User: The target is Zinc finger CHC2-type domain-containing protein.

Target sequence: MRQVAEFYGLQVNRKGLCQCPFHHDTNPSLKIYPDGKGFYCFTCGTGGDQIKFTALYRGISNTAAARELAAAFDIPVNVPVTYREKREAEKIQRRRRELAVFIRRSRMYLTIYRGLLCMAVREHNEHFWEGLGSLSRVEYLLDCLEQCPEELFADKKAVKKIEEVERRITDWYVRIEPDGTVSR

Starting minibinder sequence: NMTESDKHFLIAQKMLLYLARQALKTDDKEAKKIAVDIFNIAEDFFSNMEIKRQTKEIVEKLQ

Folding the sequences together gives this model.
Amino acid sequence: MRQVAEFYGLQVNRKGLCQCPFHHDTNPSLKIYPDGKGFYCFTCGTGGDQIKFTALYRGISNTAAARELAAAFDIPVNVPVTYREKREAEKIQRRRRELAVFIRRSRMYLTIYRGLLCMAVREHNEHFWEGLGSLSRVEYLLDCLEQCPEELFADKKAVKKIEEVERRITDWYVRIEPDGTVSR
Amino acid sequence: NMTESDKHFLIAQKMLLYLARQALKTDDKEAKKIAVDIFNIAEDFFSNMEIKRQTKEIVEKLQ
């Protein structure tokens, strides 16, 4: 896979990262895995094997990509996707979907909770101290989610804190519905 | 069948609608800005389109 990326002119660093050609990004976000295990972009979620890379990069079919690689690297024209390679692509796709769900839901929860806390501080209501004590942490988590979402998803303590926010919003809403006995 | 996580996500969307409704009732321009900013960030992430529609309608009145 590294040889294929370099063949098409990508600059792969010592950590196996390069600038992704499939979305507009100035930061190296495309991981090139060793031993032909494929590629994955942590920003746009594009990934697969060397045939998929060539097909996407050149805008050609998988069959044409396999023939181009066979010509360039003396690979048999009729190269079947192995069962192991298919399973790896499926795992990468599942992880990408799970990360997308995490980003979507965490952003919703943290953004709404931030709004609730901002309102509590402004109104000096019964949640005022929660607002003062929690706003910086919520804003930090939002910044992390924006800049390094995969690292945040891998951080079990951060994920647990976001789950606490999810539950806190639910508890807050239950007090408002059904009768609005909470001051709001 | 909705999971507990799906139920919590729906509740979060209802909470945003509630925040927009509260912002509409006040003269506090910063509260209105908070509600508008939250909606603009969250707009593409709604899973319930009726809640999204109702929230958007209120947010338009806040501006």
């Amino acid at each position: 896979m590294r040889q294929v990326a370099e063949f098409y002119g990508l600059q792969v660093n010592r950590k196996g990262l390069c600038q992704c050609p499939f979305h507009h990004d100035t930061n190296p976000s495309l991981k090139i895995y060793p031993d032909g295990k494929g590629f994955y972009c942590f920003t746009c979620g594009t990934g697969g094997d060397q045939i998929k890379f060539t097909a996407l990069y050149r805008g050609i079919s998988n069959t044409a990509a396999a023939r181009e690689l066979a010509a360039a690297f003396d690979i048999p024209v009729n190269v079947p996707v192995t069962y192991r390679e298919k399973r790896e692509a499926e795992k990468i796709q599942r992880r990408r979907r799970e990360l997308a769900v995490f980003i979507r839901r965490s952003r919703m929860y943290l953004t709404i909770y931030r709004g609730l806390l901002c309102m509590a501080v402004r109104e000096h209501n019964e949640h005022f101290w929660e607002g003062l004590g929690s706003l910086s942490r919520v804003e930090y988590l939002l910044d992390c989610l924006e800049q390094c979402p995969e690292e945040l998803f891998a951080d079990k303590k951060a994920v647990k804190k976001i789950e606490e926010v999810e539950r806190r919003i639910t508890d807050w809403y239950v007090r408002i519905e059904p009768d609005g006995t909470v001051s709001r | 069948n909705m999971t507990e996580s799906d139920k919590h996500f729906l509740i979060a969307q209802k909470m945003l609608l509630y925040l927009a409704r509260q912002a509409l009732k006040t003269d506090d321009k910063e509260a209105k800005k908070i509600a508008v900013d939250i909606f603009n960030i969250a707009e593409d992430f709604f899973s319930n389109m009726e809640i999204k529609r109702q929230t958007k309608e209120i947010v338009e009145k806040l501006q």

Every structure and binding outcome discussed here is computed rather than measured.

The first trial is S5E. In the binder's first helix, S5 hydrogen-bonds to target R105. What does the replacement do?

Advisor: It is predicted to be neutral. E5 forms a salt bridge and a backbone hydrogen bond with target R105, apparently an even trade for the serine's bond. The starting design remains the reference, meaning the best design so far, on which each trial is built.

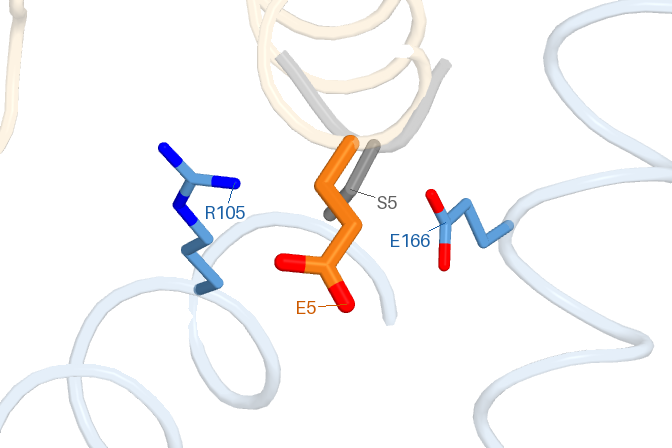
Close-up of S5E near target R105 and E166, with the old side chain gray, the new one orange and target residues blue. Throughout, dashed lines are the polar contacts of just the one model drawn; some don't hold up in repeat predictions, and the text doesn't count them.

User: Binder F9, in the first helix, rests against target R105, M108 and Y109, with a backbone hydrogen bond to Y109. How does F9L fare?

Advisor: Predicted binding is reduced, so F9 stays. Leucine keeps M108 and the hydrogen bond but no longer packs against R105 or Y109. Binder D6 also loses its salt bridge to target R105, while binder F45 gains contact with M108. The broad ring probably covers this patch more fully than leucine can.

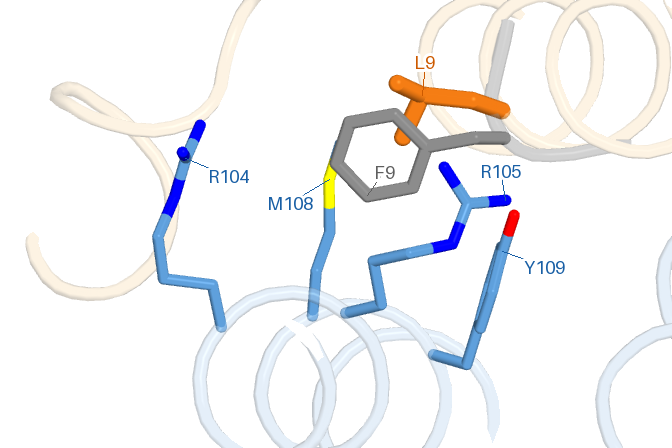
F9L beside target R104, R105, M108 and Y109.

User: In the binder's second helix, I38 lies against target T111 and I112. What about I38F?

Advisor: It scores far below the reference and is dropped. The variant has no reliable predicted placement, so its contacts are unknown. A rigid ring may be too bulky this close to the target helix.

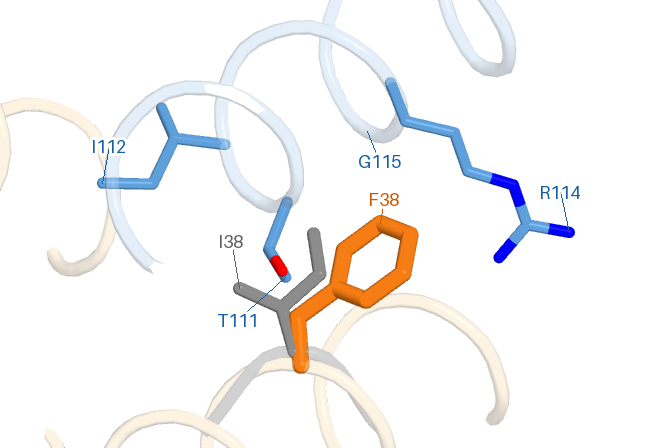
I38F with target T111, I112, R114 and G115.

User: Further along that helix, binder F45 leans on target R104 and R107. What happens with F45K?

Advisor: Computed binding goes down sharply, and lysine is not kept. The prediction does not settle on a trustworthy complex. A plausible cause is repulsion between the added positive charge and the target's arginines.

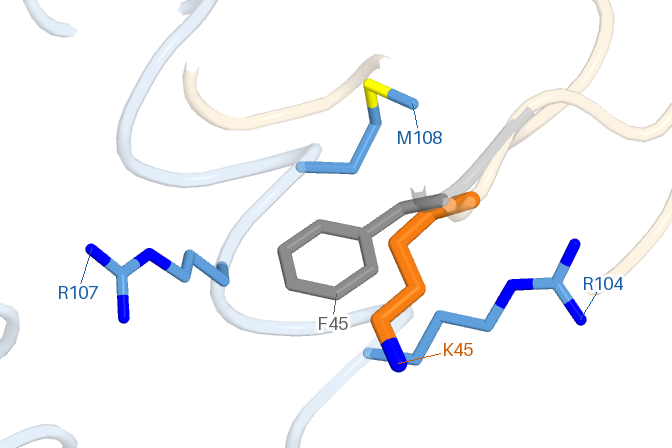
F45K laid onto the reference's pose, near target R104, R107 and M108.

User: Binder D6, in the first helix, forms a salt bridge with target R105. How does D6Y compare?

Advisor: It is inferior by the score, so D6 remains. Tyrosine finds no consistent contact with the target, which suggests that the charge pair is given up for nothing in return.

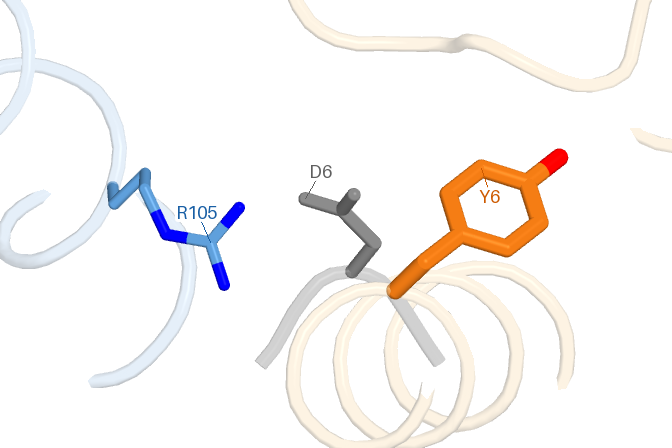
D6Y and target R105.

User: Binder A31, in the second helix, only grazes target M119 and R122. What does A31R do?

Advisor: Predicted binding is greatly improved, and this variant becomes the reference. R31 lies along target M119 and forms a salt bridge with E123. Arginine probably suits the site because its long stem can cover methionine while its charged tip reaches the glutamate. Binder D28 now sits near the like-charged E123, a cost that seems to be outweighed.

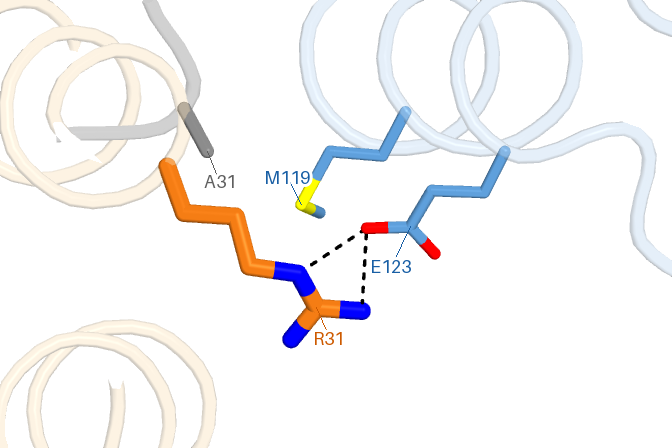
A31R with target M119 and E123.

User: In the first helix, binder H8 hydrogen-bonds to target E166 and touches both E166 and T170. With R31 in place, how does H8R do?

Advisor: It is predicted to be strongly deleterious, so H8 stays. R8 rests on E166 and forms a salt bridge with it, but loses T170. Elsewhere, binder S5 loses a backbone hydrogen bond to target R105, binder I34 leaves target G115, and binder D28 is no longer near target E123. These scattered changes suggest that the binder sits differently in this variant, which may outweigh the new charge pair.

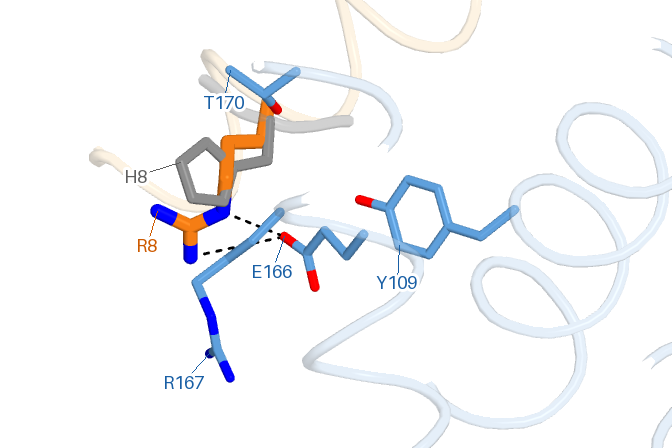
H8R among target Y109, E166, R167 and T170.

User: And H8T, replacing the same histidine that meets target E166 and T170?

Advisor: This scores below the reference and is set aside. T8 hydrogen-bonds to target Y109 instead. Threonine is probably too short to span the histidine's partners, and its new bond does not appear to compensate.

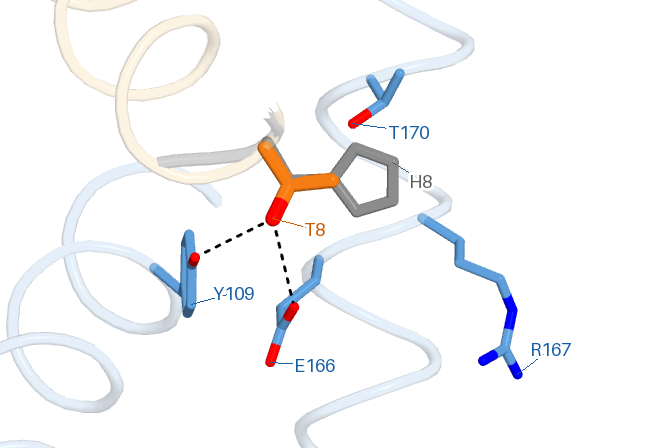
H8T among target Y109, E166, R167 and T170.

User: Binder A12, in the first helix, sits against target Y109. What is the result of A12T?

Advisor: Computed binding goes down steeply, and alanine is retained. No dependable bound arrangement emerges. Threonine branches right beside the backbone and carries a hydroxyl, so it may fit poorly in a tight, largely nonpolar spot. It also favors a helix less than alanine does.

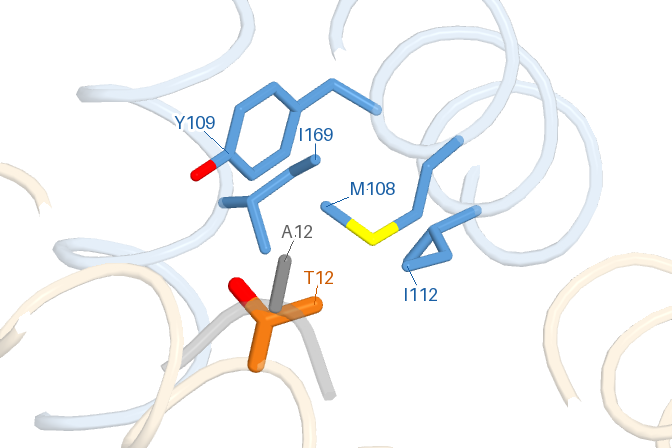
A12T with target M108, Y109, I112 and I169.

User: On the same helix, binder K14 lies against target Y173. What about K14R?

Advisor: The replacement is predicted to be deleterious, so K14 stays. Arginine keeps the positive charge and still touches Y173, so the contacts do not explain the decline.

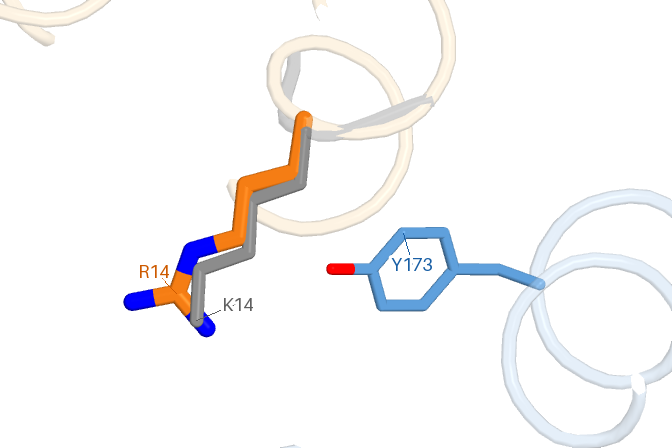
K14R next to target Y173.

User: Back at binder F45, which rests on target R104 and R107, how does F45D fare?

Advisor: It is superior by the score, so the reference now carries both A31R and F45D. D45 still touches both arginines, also meets target M108, and forms a salt bridge with R107. Binder S5 loses its backbone hydrogen bond to target R105, and binder M15 loses target I112. Together with the result for lysine, this suggests that charge governs the site: the arginines accept a neutral ring, disfavor a positive side chain and prefer a negative one.

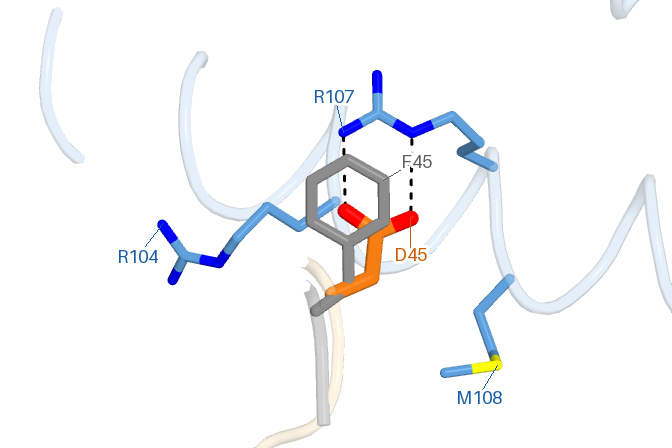
F45D with target R104, R107 and M108.

User: Binder M15, in the first helix, nestles among target L116, I169, W172, Y173 and I176. What does M15E do?

Advisor: Predicted binding is greatly reduced, and M15 is kept. The variant cannot be placed on the target with confidence. Burying a carboxylate among aliphatic and aromatic side chains would strip away its water without supplying an opposite charge, which is the likely penalty.

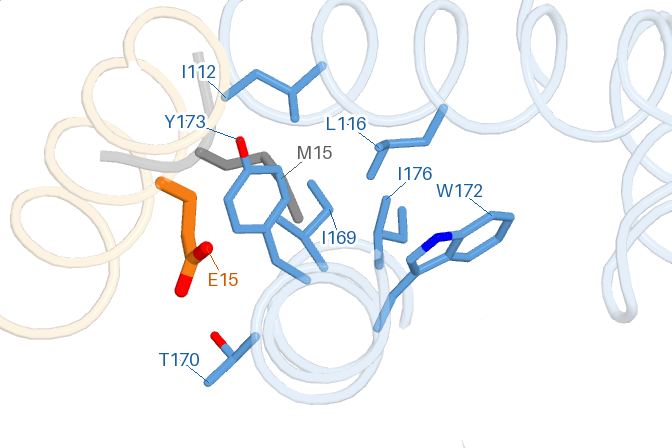
M15E amid target I112, L116, I169, W172, Y173 and I176.

User: Returning to binder A12 and its contact with target Y109, how does A12M compare?

Advisor: It scores below the reference, so alanine stays. M12 reaches target M108, Y109, E166, I169 and T170, and binder Q13 gains M108. However, binder H8 loses target T170, binder F9 loses its backbone hydrogen bond to Y109, and binder L16 loses target I112. Methionine seems to make room at its neighbors' expense. As with threonine, the inference is that this position needs to be small.

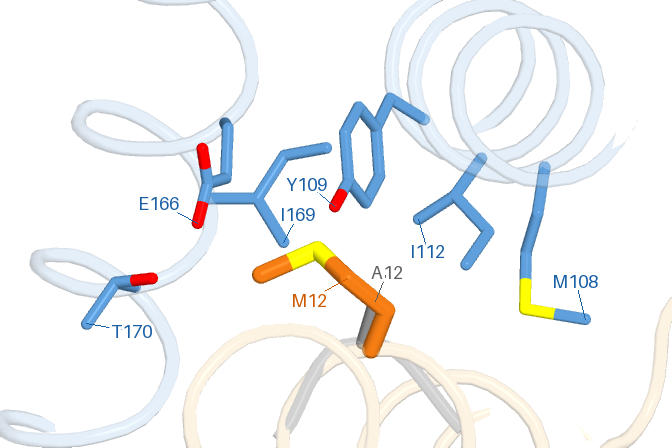
A12M surrounded by target M108, Y109, I112, E166, I169 and T170.

User: What if binder K14, which touches target Y173, receives the replacement K14Y?

Advisor: Predicted binding is essentially unchanged, and the reference keeps lysine. Y14 also lies against Y173, so a positive charge seems unnecessary here. Why tyrosine is tolerated better than arginine is not apparent from the contacts.

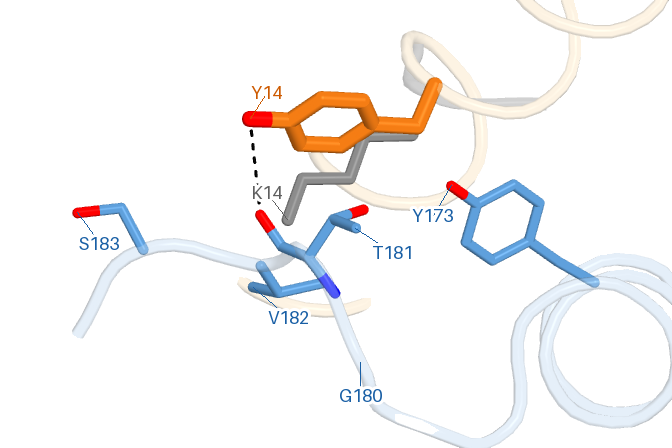
K14Y near target Y173, G180, T181, V182 and S183.

User: Binder I11, in the first helix, contacts target T170 and Y173. What follows from I11E?

Advisor: The variant is far inferior by the score and is discarded. E11 keeps Y173 but loses T170, as does binder H8. On the other helix, binder D45 stops packing against target R107 and M108. A charged side chain probably substitutes poorly for isoleucine's nonpolar surface, with effects that spread across the interface.

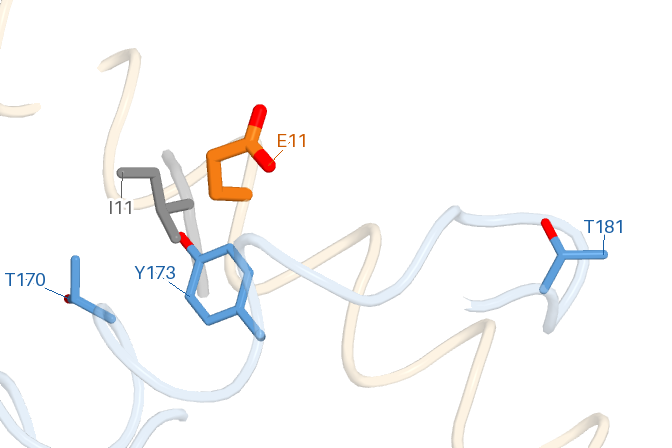
I11E with target T170, Y173 and T181.

User: Binder H8 still meets target E166 and T170. How does H8R do now that the reference contains D45?

Advisor: Here it is predicted to be neutral, and histidine is retained. R8 again touches E166 and forms a salt bridge with it, but now keeps T170 and lies near the positive target R167. Attraction and repulsion may roughly cancel. This variant differs from the earlier H8R variant only at binder position 45, so a replacement's predicted effect can depend on the rest of the design.

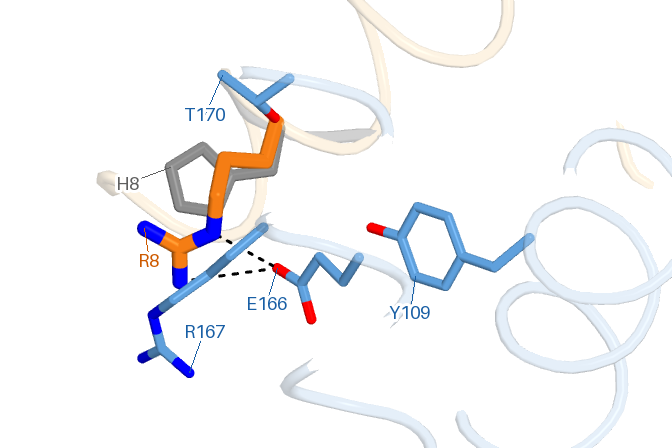
H8R with target Y109, E166, R167 and T170.

User: Binder D6 pairs with target R105 through a salt bridge. What does D6E do?

Advisor: It scores about level with the reference, which keeps D6. E6 only brushes R105, so the salt bridge itself seems dispensable. Given the decline with tyrosine, what matters may be having a negative charge near that arginine.

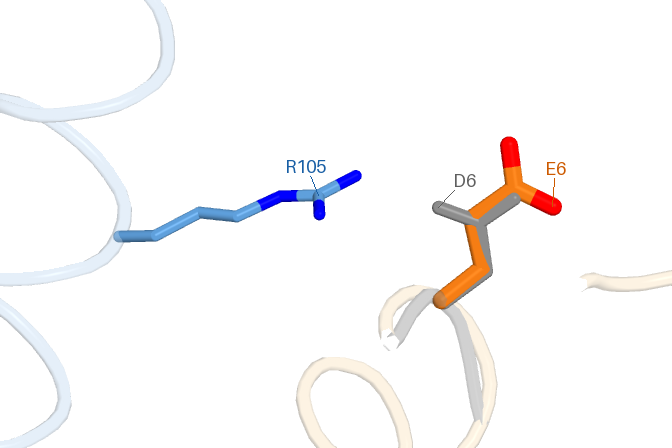
D6E beside target R105.

User: Which design is best overall?

Advisor: The one carrying A31R and F45D. It scores far above the starting design, and its interface is predicted with confidence.

Final sequence: NMTESDKHFLIAQKMLLYLARQALKTDDKERKKIAVDIFNIAEDDFSNMEIKRQTKEIVEKLQ

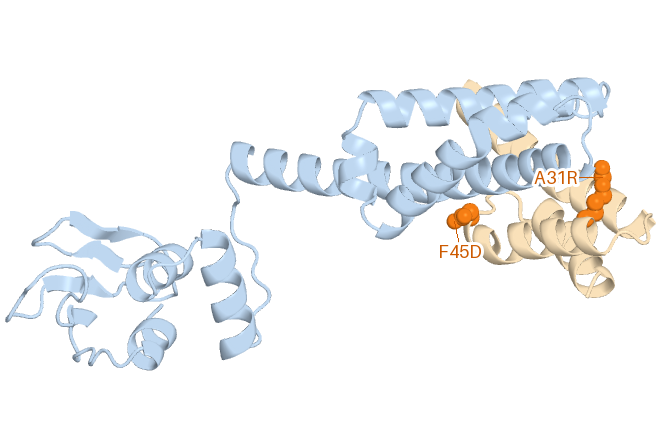
The whole final complex, with the target pale blue, the binder pale orange and the side chains changed by A31R and F45D as orange spheres.

User: What does this target want from a binder?

Advisor: The predictions favor a closely fitted nonpolar center with complementary charges around it. On the binder's first helix, that means an aromatic F9 against target M108 and Y109, a hydrophobic I11 against T170 and Y173, a small A12 against Y109, and a nonpolar M15 in the pocket around L116, I169 and W172. On the second helix, they favor the compact I38 against target T111 and I112.

Around that center, the predicted gains come from binder R31 facing target M119 and E123, and binder D45 facing target R104 and R107. Binder position 6 accepts either acidic residue, position 5 serine or glutamate, and position 14 lysine or tyrosine. Histidine is the most dependable choice tried at binder position 8, opposite target E166 and T170.

In the binder, the predictions argue against glutamate at 11 or 15, extra bulk at 12 or 38, and a positive charge at 45. They also disfavor tyrosine at 6, threonine at 8, leucine at 9 and arginine at 14. An added contact or salt bridge is not enough by itself to improve predicted binding, because the side chain also has to suit the space and the charges around it.